# Changing a nanobody against a core-binding domain protein

The target is the core-binding (CB) domain-containing protein from Eubacteriales.

Target sequence: MTKEEVLSKLMFDVELKGLSKNTKDEYYSRVKSYQNHYNKPATELGEEDIREFLRYLTTEKKLASASVNTYNSALRFLYGVTLNIKLNLRQIPRHRKQRKFPDI

Starting nanobody, numbered sequentially along the chain: QVQLQESGGGLVQAGGSLRLSCAASGSIASALLLTWYRQAPGKQREWVATMLLSGSIYYASSVEGRFTLSRDNAKNTVYLQMNSLKPEDTAVYYCNLRTRSSEYWGQGTQVTVSS

This is the structural model for those sequences.
Amino acid sequence: MTKEEVLSKLMFDVELKGLSKNTKDEYYSRVKSYQNHYNKPATELGEEDIREFLRYLTTEKKLASASVNTYNSALRFLYGVTLNIKLNLRQIPRHRKQRKFPDI
Amino acid sequence: QVQLQESGGGLVQAGGSLRLSCAASGSIASALLLTWYRQAPGKQREWVATMLLSGSIYYASSVEGRFTLSRDNAKNTVYLQMNSLKPEDTAVYYCNLRTRSSEYWGQGTQVTVSS
Repeated sequence: MTKEEVLSKLMFDVELKGLSKNTKDEYYSRVKSYQNHYNKPATELGEEDIREFLRYLTTEKKLASASVNTYNSALRFLYGVTLNIKLNLRQIPRHRKQRKFPDI
Repeated sequence: QVQLQESGGGLVQAGGSLRLSCAASGSIASALLLTWYRQAPGKQREWVATMLLSGSIYYASSVEGRFTLSRDNAKNTVYLQMNSLKPEDTAVYYCNLRTRSSEYWGQGTQVTVSS
């Protein structure tokens, strides 16, 4: 599949699921950003690529945790619903507030 | 059964404009996706633009800012306004309509952009 074919399939699924307009626009934008970051269709990417993308958004783009979590939600929908590709979602946890504890 | 008929293709100089129409033989009001694709000779079919039932519109990066997708539900017609045309836009343009259960294709209309 091409990047555009992935986006087309995503658009069908968000419409079929009856998501809010804001959620549909958000999922489209987030998945487009993800595929453009790697210049590859999501069908050629996986858990490690998602983890690295979310780290990039946090550490280099400096997005707030809430914003990064919107990307996580979009990518979970993409892989789980649109692509029907099983990922280990425990390897892609949602962001939470950072906490301070000593290194051991 | 819905039949789709594209029109408005033709020859135009680079920088010019065309408006493509896709007339449906039935209602488009329940269509989940209304999409234009294009295919140049020897290339894979390329997605151009999609309108969702909700009214959200998305464009391929190669056409964003130059092409505008719209519809007229009373006429059961989808439009693609193509401005600032480039030789790279030369292709057969296809209209596509998707419902919950079915997908319909038009026959295509040729667009040729000369330098």

All structures and shifts in binding here are computed, not measured.

## 1. L32D, S54R and Y59R

In the starting binder, L32 in CDR1 rests against the target's F12, E15 and L16. In CDR2, S54 hydrogen-bonds to target E15 and K24, while Y59 only grazes target Y28 and K32. The call on these three changes: predicted binding is far worse.

No reliable binding geometry emerges. Aspartate probably sits badly between hydrophobic side chains and an acidic glutamate, and arginine may not fit the serine's space, but their effects can't be separated.

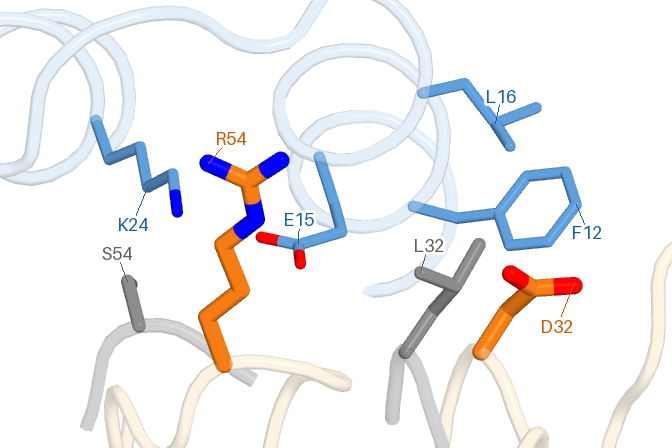
S54R and L32D, with old side chains in gray, new ones in orange, and target F12, E15, L16 and K24 in blue. In every panel, a dashed line is a polar contact in that particular model; the text counts only contacts that most of the models share.

## 2. L32T, L33M and R100E

Back on the starting binder, L32 covers target F12, E15 and L16, L33 lies against target M11 and F12, and R100 in CDR3 leans on target L16. Here's the takeaway for this set: modelled binding deteriorates sharply.

Where this variant would sit is uncertain. Disturbing several contacts with one largely hydrophobic patch may be too much, and the starting design stays.

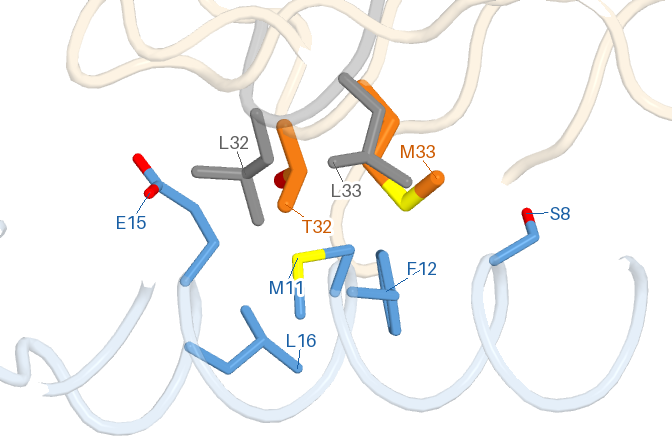
L32T and L33M beside target S8, M11, F12, E15 and L16.

## 3. L53Y

The binder's L53, in CDR2, lies against target E15. Here's what L53Y does to this binder: it lowers predicted affinity.

The variant can't be placed with confidence, so there are no contacts to explain the drop. The starting sequence remains the best design so far.

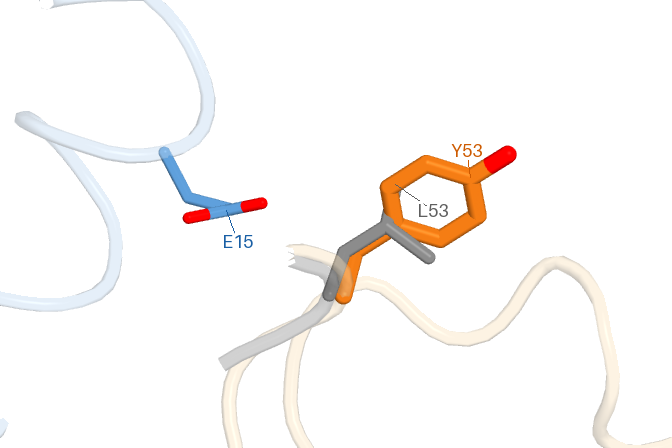
L53Y next to target E15.

## 4. L52Y, S54Y and Y58E

All three positions are in the binder's CDR2. L52 touches target M11, S54 hydrogen-bonds to target E15 and K24, and Y58 rests on target M11 and Y28 while hydrogen-bonding to D25. The computed effect of this entry: strongly unfavorable for binding.

The model finds no convincing complex. Two new rings could crowd the loop, while glutamate at 58 removes an aromatic surface and brings negative charge toward target D25. Any of these could be responsible.

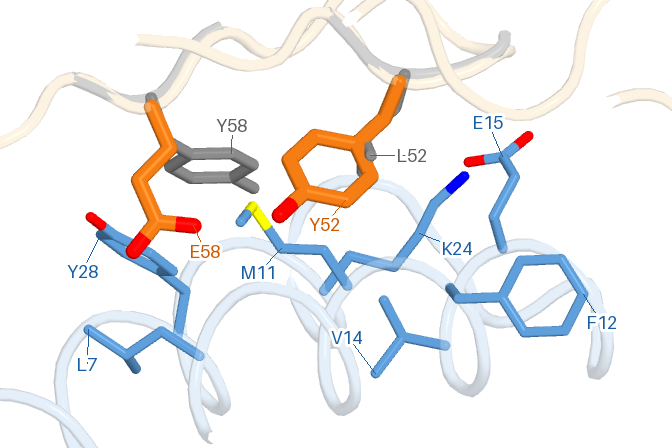
Y58E and L52Y, laid onto the earlier design's pose, with target residues including M11, E15, K24 and Y28.

## 5. L32V and S101T

Binder L32 contacts target F12, E15 and L16, whereas S101 in CDR3 has no lasting contact with the target. Note on this pair: predicted binding goes up, and both changes carry forward.

V32 reaches the same residues as the leucine did. Elsewhere, binder L52 picks up target E15, and binder S56 loses its hydrogen bond to target D25. A shorter hydrophobic side chain may let the loops settle differently against the helix, though an indirect contribution from T101 can't be excluded.

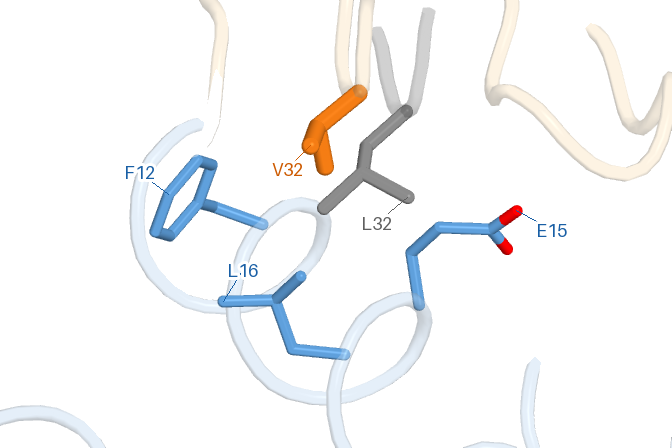
L32V against target F12, E15 and L16.

## 6. S56N

In the best design so far, S56 in CDR2 only brushes target K21, K24 and D25. The call on S56N: predicted binding is far better, and the change is kept.

N56 hydrogen-bonds to target D25 and to the backbone of K21, and it lies against K24. Asparagine reaches farther than serine, and its neutral amide can both donate and accept hydrogen bonds. That likely suits this stretch of helix, where positive and negative charges sit side by side.

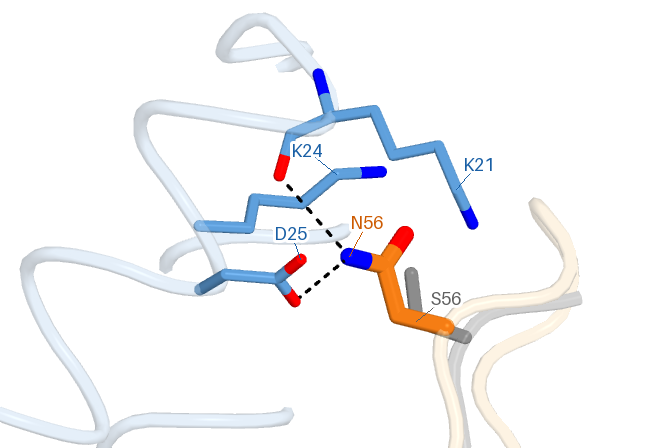
S56N with target K21, K24 and D25.

## 7. T50F, N56E and Y58V

In the binder's CDR2, T50 touches target M11, N56 engages target K21, K24 and D25, and Y58 covers target M11, D25 and Y28, with hydrogen bonds to D25. The takeaway here is that computed binding deteriorates badly.

No dependable pose results. Glutamate may be repelled by target D25, valine can't reproduce tyrosine's ring or hydroxyl, and phenylalanine may be too rigid at 50. Which matters most is unresolved.

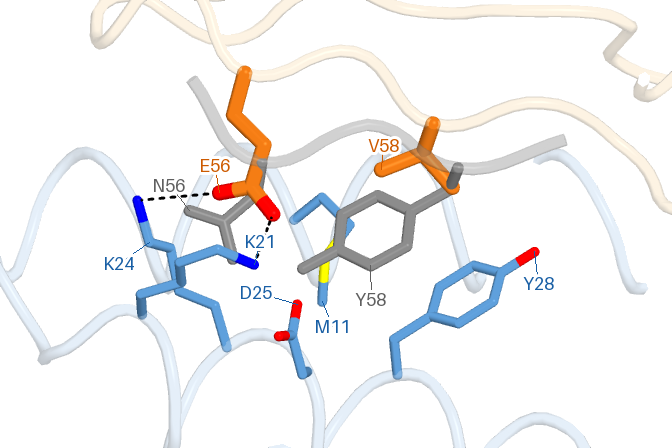
N56E and Y58V near target M11, K21, K24, D25 and Y28.

## 8. A29S

Binder A29 lies in CDR1 and makes no persistent contact with the target. Here's what A29S does: it leaves expected affinity about the same.

S29 doesn't engage the target either, which probably explains why an added hydroxyl matters so little. The best design so far is still design 6.

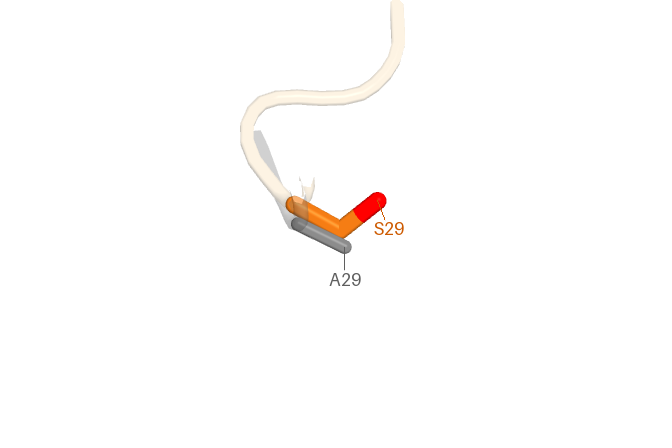
A29S, with no target residue close enough to be drawn.

## 9. L52F

Binder L52 now sits against target M11 and E15. This entry's predicted effect: very unfavorable for binding.

The binder no longer has a well-defined position on the target. Both side chains are hydrophobic, so shape is the likely issue: a broad, flat ring may not fit where a branched leucine does.

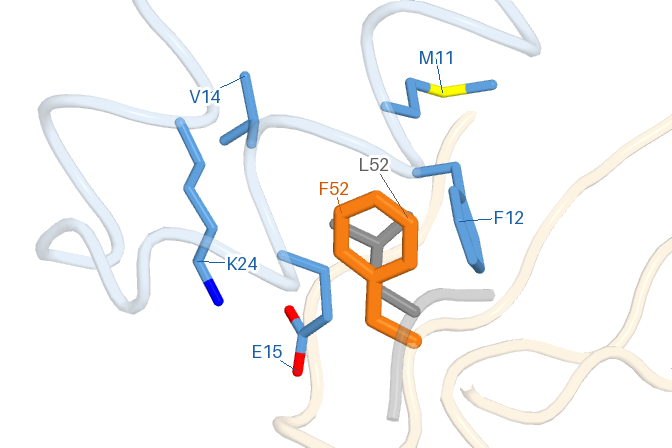
L52F among target M11, F12, V14, E15 and K24.

## 10. A29S, T50M and L53Y

Binder A29 has no regular partner on the target, T50 contacts target M11, and L53 contacts target E15. Note on this trio: modelled binding goes up, and all three changes carry forward.

M50 spans target S8 and M11, Y53 hydrogen-bonds to target E15 through its own backbone, and S29 stays out of contact. Framework W47 gains target Y28 and a hydrogen bond to the backbone of target E4. Binder L52 also reaches target K24, while L33 loses target M11.

A long, flexible methionine plausibly fills space that threonine leaves open, but T50M isn't tested alone. L53Y by itself is unfavorable in design 3, so either its effect depends on its neighbors or the other changes outweigh it.

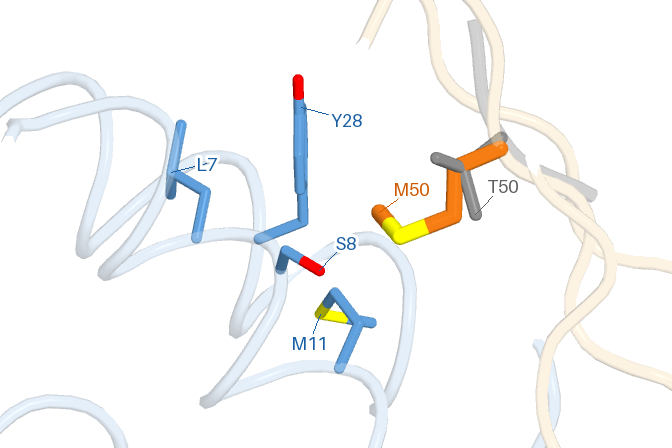
T50M beside target L7, S8, M11 and Y28.

## 11. Y53I

Binder Y53 holds target E15 through a main-chain hydrogen bond. The call on Y53I: no real difference in predicted binding.

I53 keeps that bond and also rests against E15, with no evident benefit. The swap is probably tolerated because either residue can supply the backbone bond. Tyrosine stays.

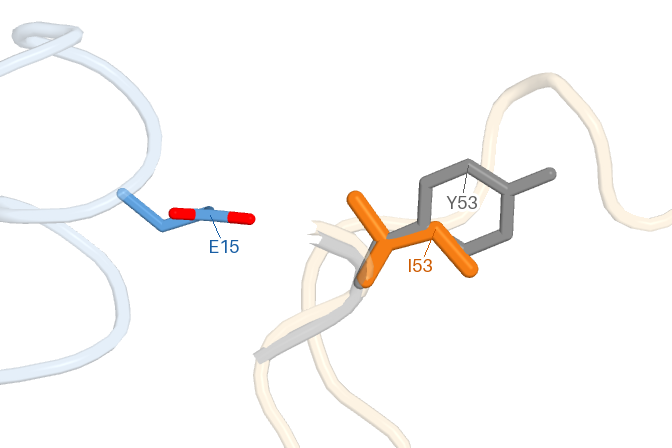
Y53I next to target E15.

## 12. T99L and R100Y

In the binder's CDR3, T99 skims target F12, and R100 now makes only light contact with target F12 and L16. Here's the takeaway for the pair: predicted binding deteriorates greatly.

L99 still hardly reaches F12, and Y100 settles onto L16. These contacts don't explain the loss, but they do show that extra hydrophobic contact is no guarantee of a better prediction.

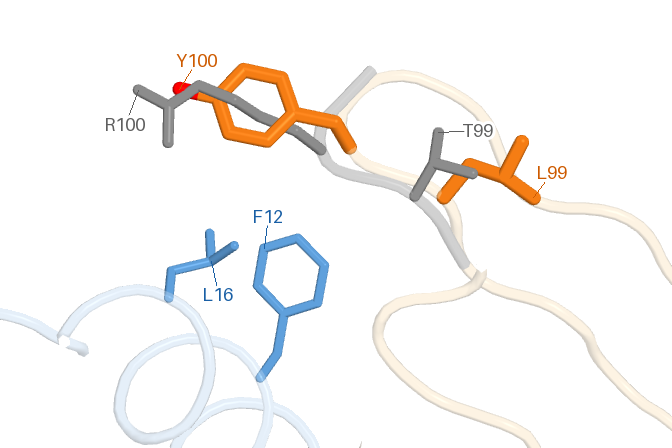
R100Y and T99L near target F12 and L16.

## 13. V32I and Y58F

Binder V32 touches target F12, E15 and L16. Binder Y58 lies against target M11, D25 and Y28 and hydrogen-bonds to both the side chain and backbone of D25. Here's what these changes do to the binder: they lower computed affinity by a wide margin.

I32 and F58 keep the same neighbors, but the hydrogen bonds from position 58 vanish with the hydroxyl. That is the likeliest cause, although the extra bulk at 32 may contribute.

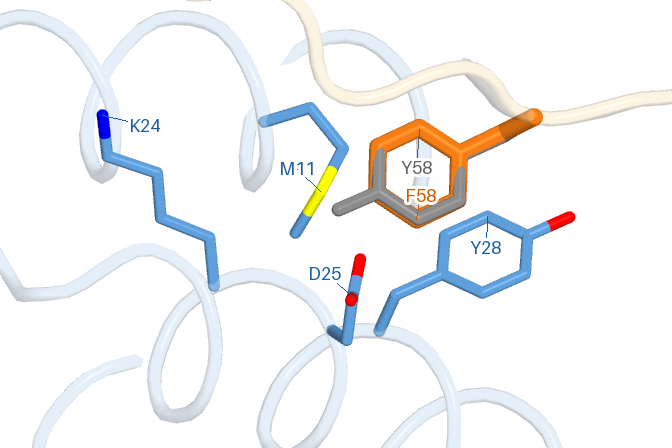
Y58F with target M11, K24, D25 and Y28.

## 14. Y58K

Binder Y58 again starts with its ring on target M11 and Y28 and its hydroxyl at D25. The modelled effect of this entry: heavily unfavorable for binding.

No trustworthy arrangement of the two proteins appears. Lysine could in principle pair with target D25, but charge apparently can't replace a ring that holds a hydrogen-bonding group in place.

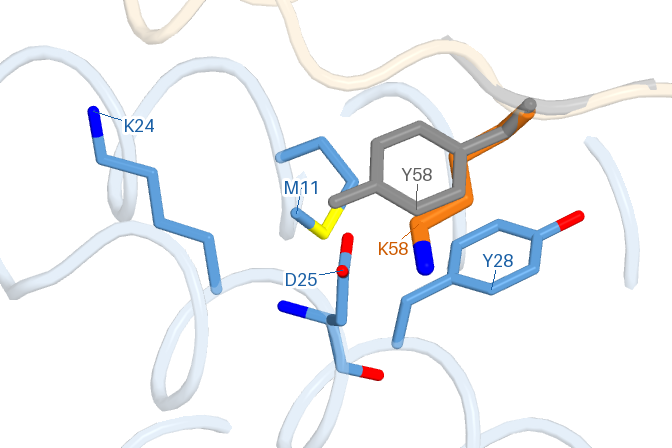
Y58K, laid onto the earlier design's pose, with target M11, K24, D25 and Y28.

## 15. N56D and Y58G

Binder N56 and Y58 both hydrogen-bond to target D25, and between them they also contact target M11, K21, K24 and Y28. Note on changing both: expected binding goes down steeply.

The binder adopts a different pose, with D56 against target F12 and G58 just within reach of target F12 and L16. Removing the ring and introducing an acid opposite D25 probably leaves too little to hold the earlier orientation.

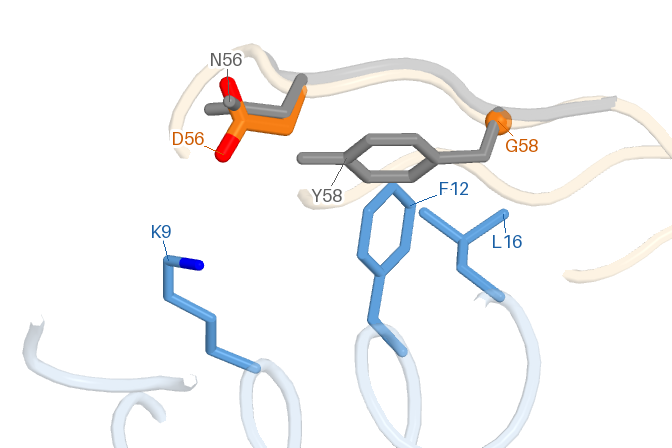
Y58G and N56D, with the old binder laid onto the new pose, near target K9, F12 and L16.

## 16. N56T

Binder N56 links the backbone of target K21 with target D25 and rests on K24. The call on N56T: predicted binding is far worse.

T56 makes only glancing contact with K21 and D25. Binder L52 loses target K24 and Y58 sits less snugly on target D25, although Y53 gains contact with target E15. Like serine, threonine seems too short to make asparagine's hydrogen bonds.

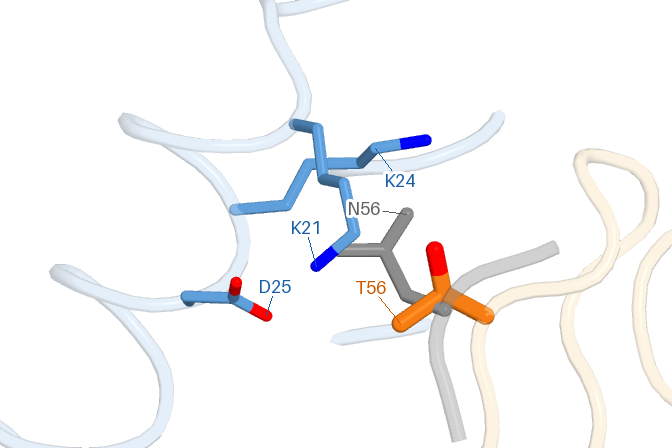
N56T with target K21, K24 and D25.

## 17. L52F and R98K

Binder L52 contacts target M11, E15 and K24, and R98 in CDR3 lies on target F12. The takeaway for this pair: computed binding deteriorates severely.

K98 keeps F12, while F52 touches target M11, F12 and E15 but not K24. Binder Y53 and S54 both lose their backbone hydrogen bonds to E15. The ring probably displaces the loop, which fits the result for L52F alone, though R98K may add to the loss.

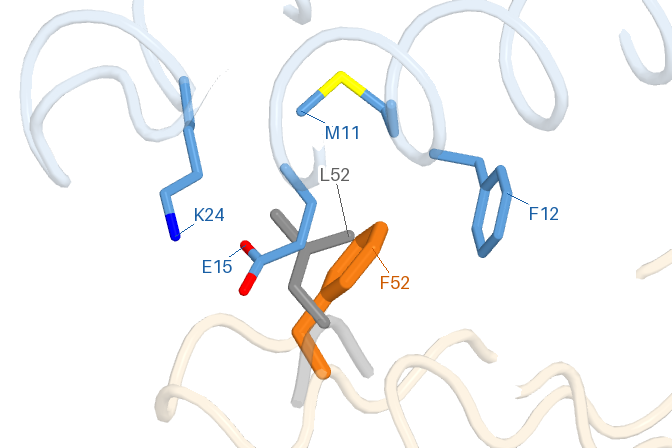
L52F against target M11, F12, E15 and K24.

## The resulting design and what this target wants

Design 10 is the best overall. It carries A29S, L32V, T50M, L53Y, S56N and S101T, has a confidently modelled interface, and is predicted to bind far better than the start.

Final sequence: QVQLQESGGGLVQAGGSLRLSCAASGSISSAVLLTWYRQAPGKQREWVAMMLYSGNIYYASSVEGRFTLSRDNAKNTVYLQMNSLKPEDTAVYYCNLRTRTSEYWGQGTQVTVSS

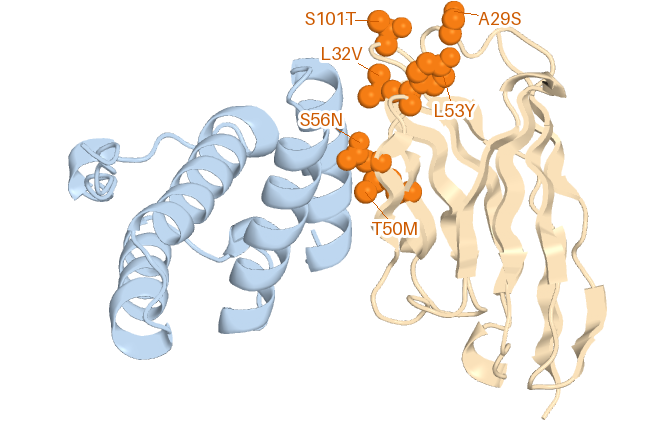
The whole final complex, with the target in pale blue, the binder in pale orange, and side chains that differ from the start as orange spheres.

The predictions favor an interface carried mainly by the binder's CDR2. Single changes give the clearest support for asparagine at 56, reaching target K21 and D25; tyrosine at 58, with its ring on target M11 and Y28 and its hydroxyl at D25; and leucine at 52, between target M11, E15 and K24. The backbone at 53 and 54 holds target E15. Position 53 accepts tyrosine or isoleucine in this setting, and the small, polar S54 adds hydrogen bonds to target E15 and K24.

Around that core, the favored design has a compact hydrophobic V32 on target F12 and L16 and a flexible M50 on target S8 and M11, though both come from combined changes. Binder L33 and R98 also cover target F12, while framework W47 meets target E4 and Y28, and S61 hydrogen-bonds to target K32.

In the binder, the predictions argue against an aromatic ring at 52, a short hydroxyl side chain at 56, and replacing Y58. Acids at 32 or 56, bulky residues at 54, and replacements for R100 appear only in much poorer designs with several changes, so the case against each is less certain.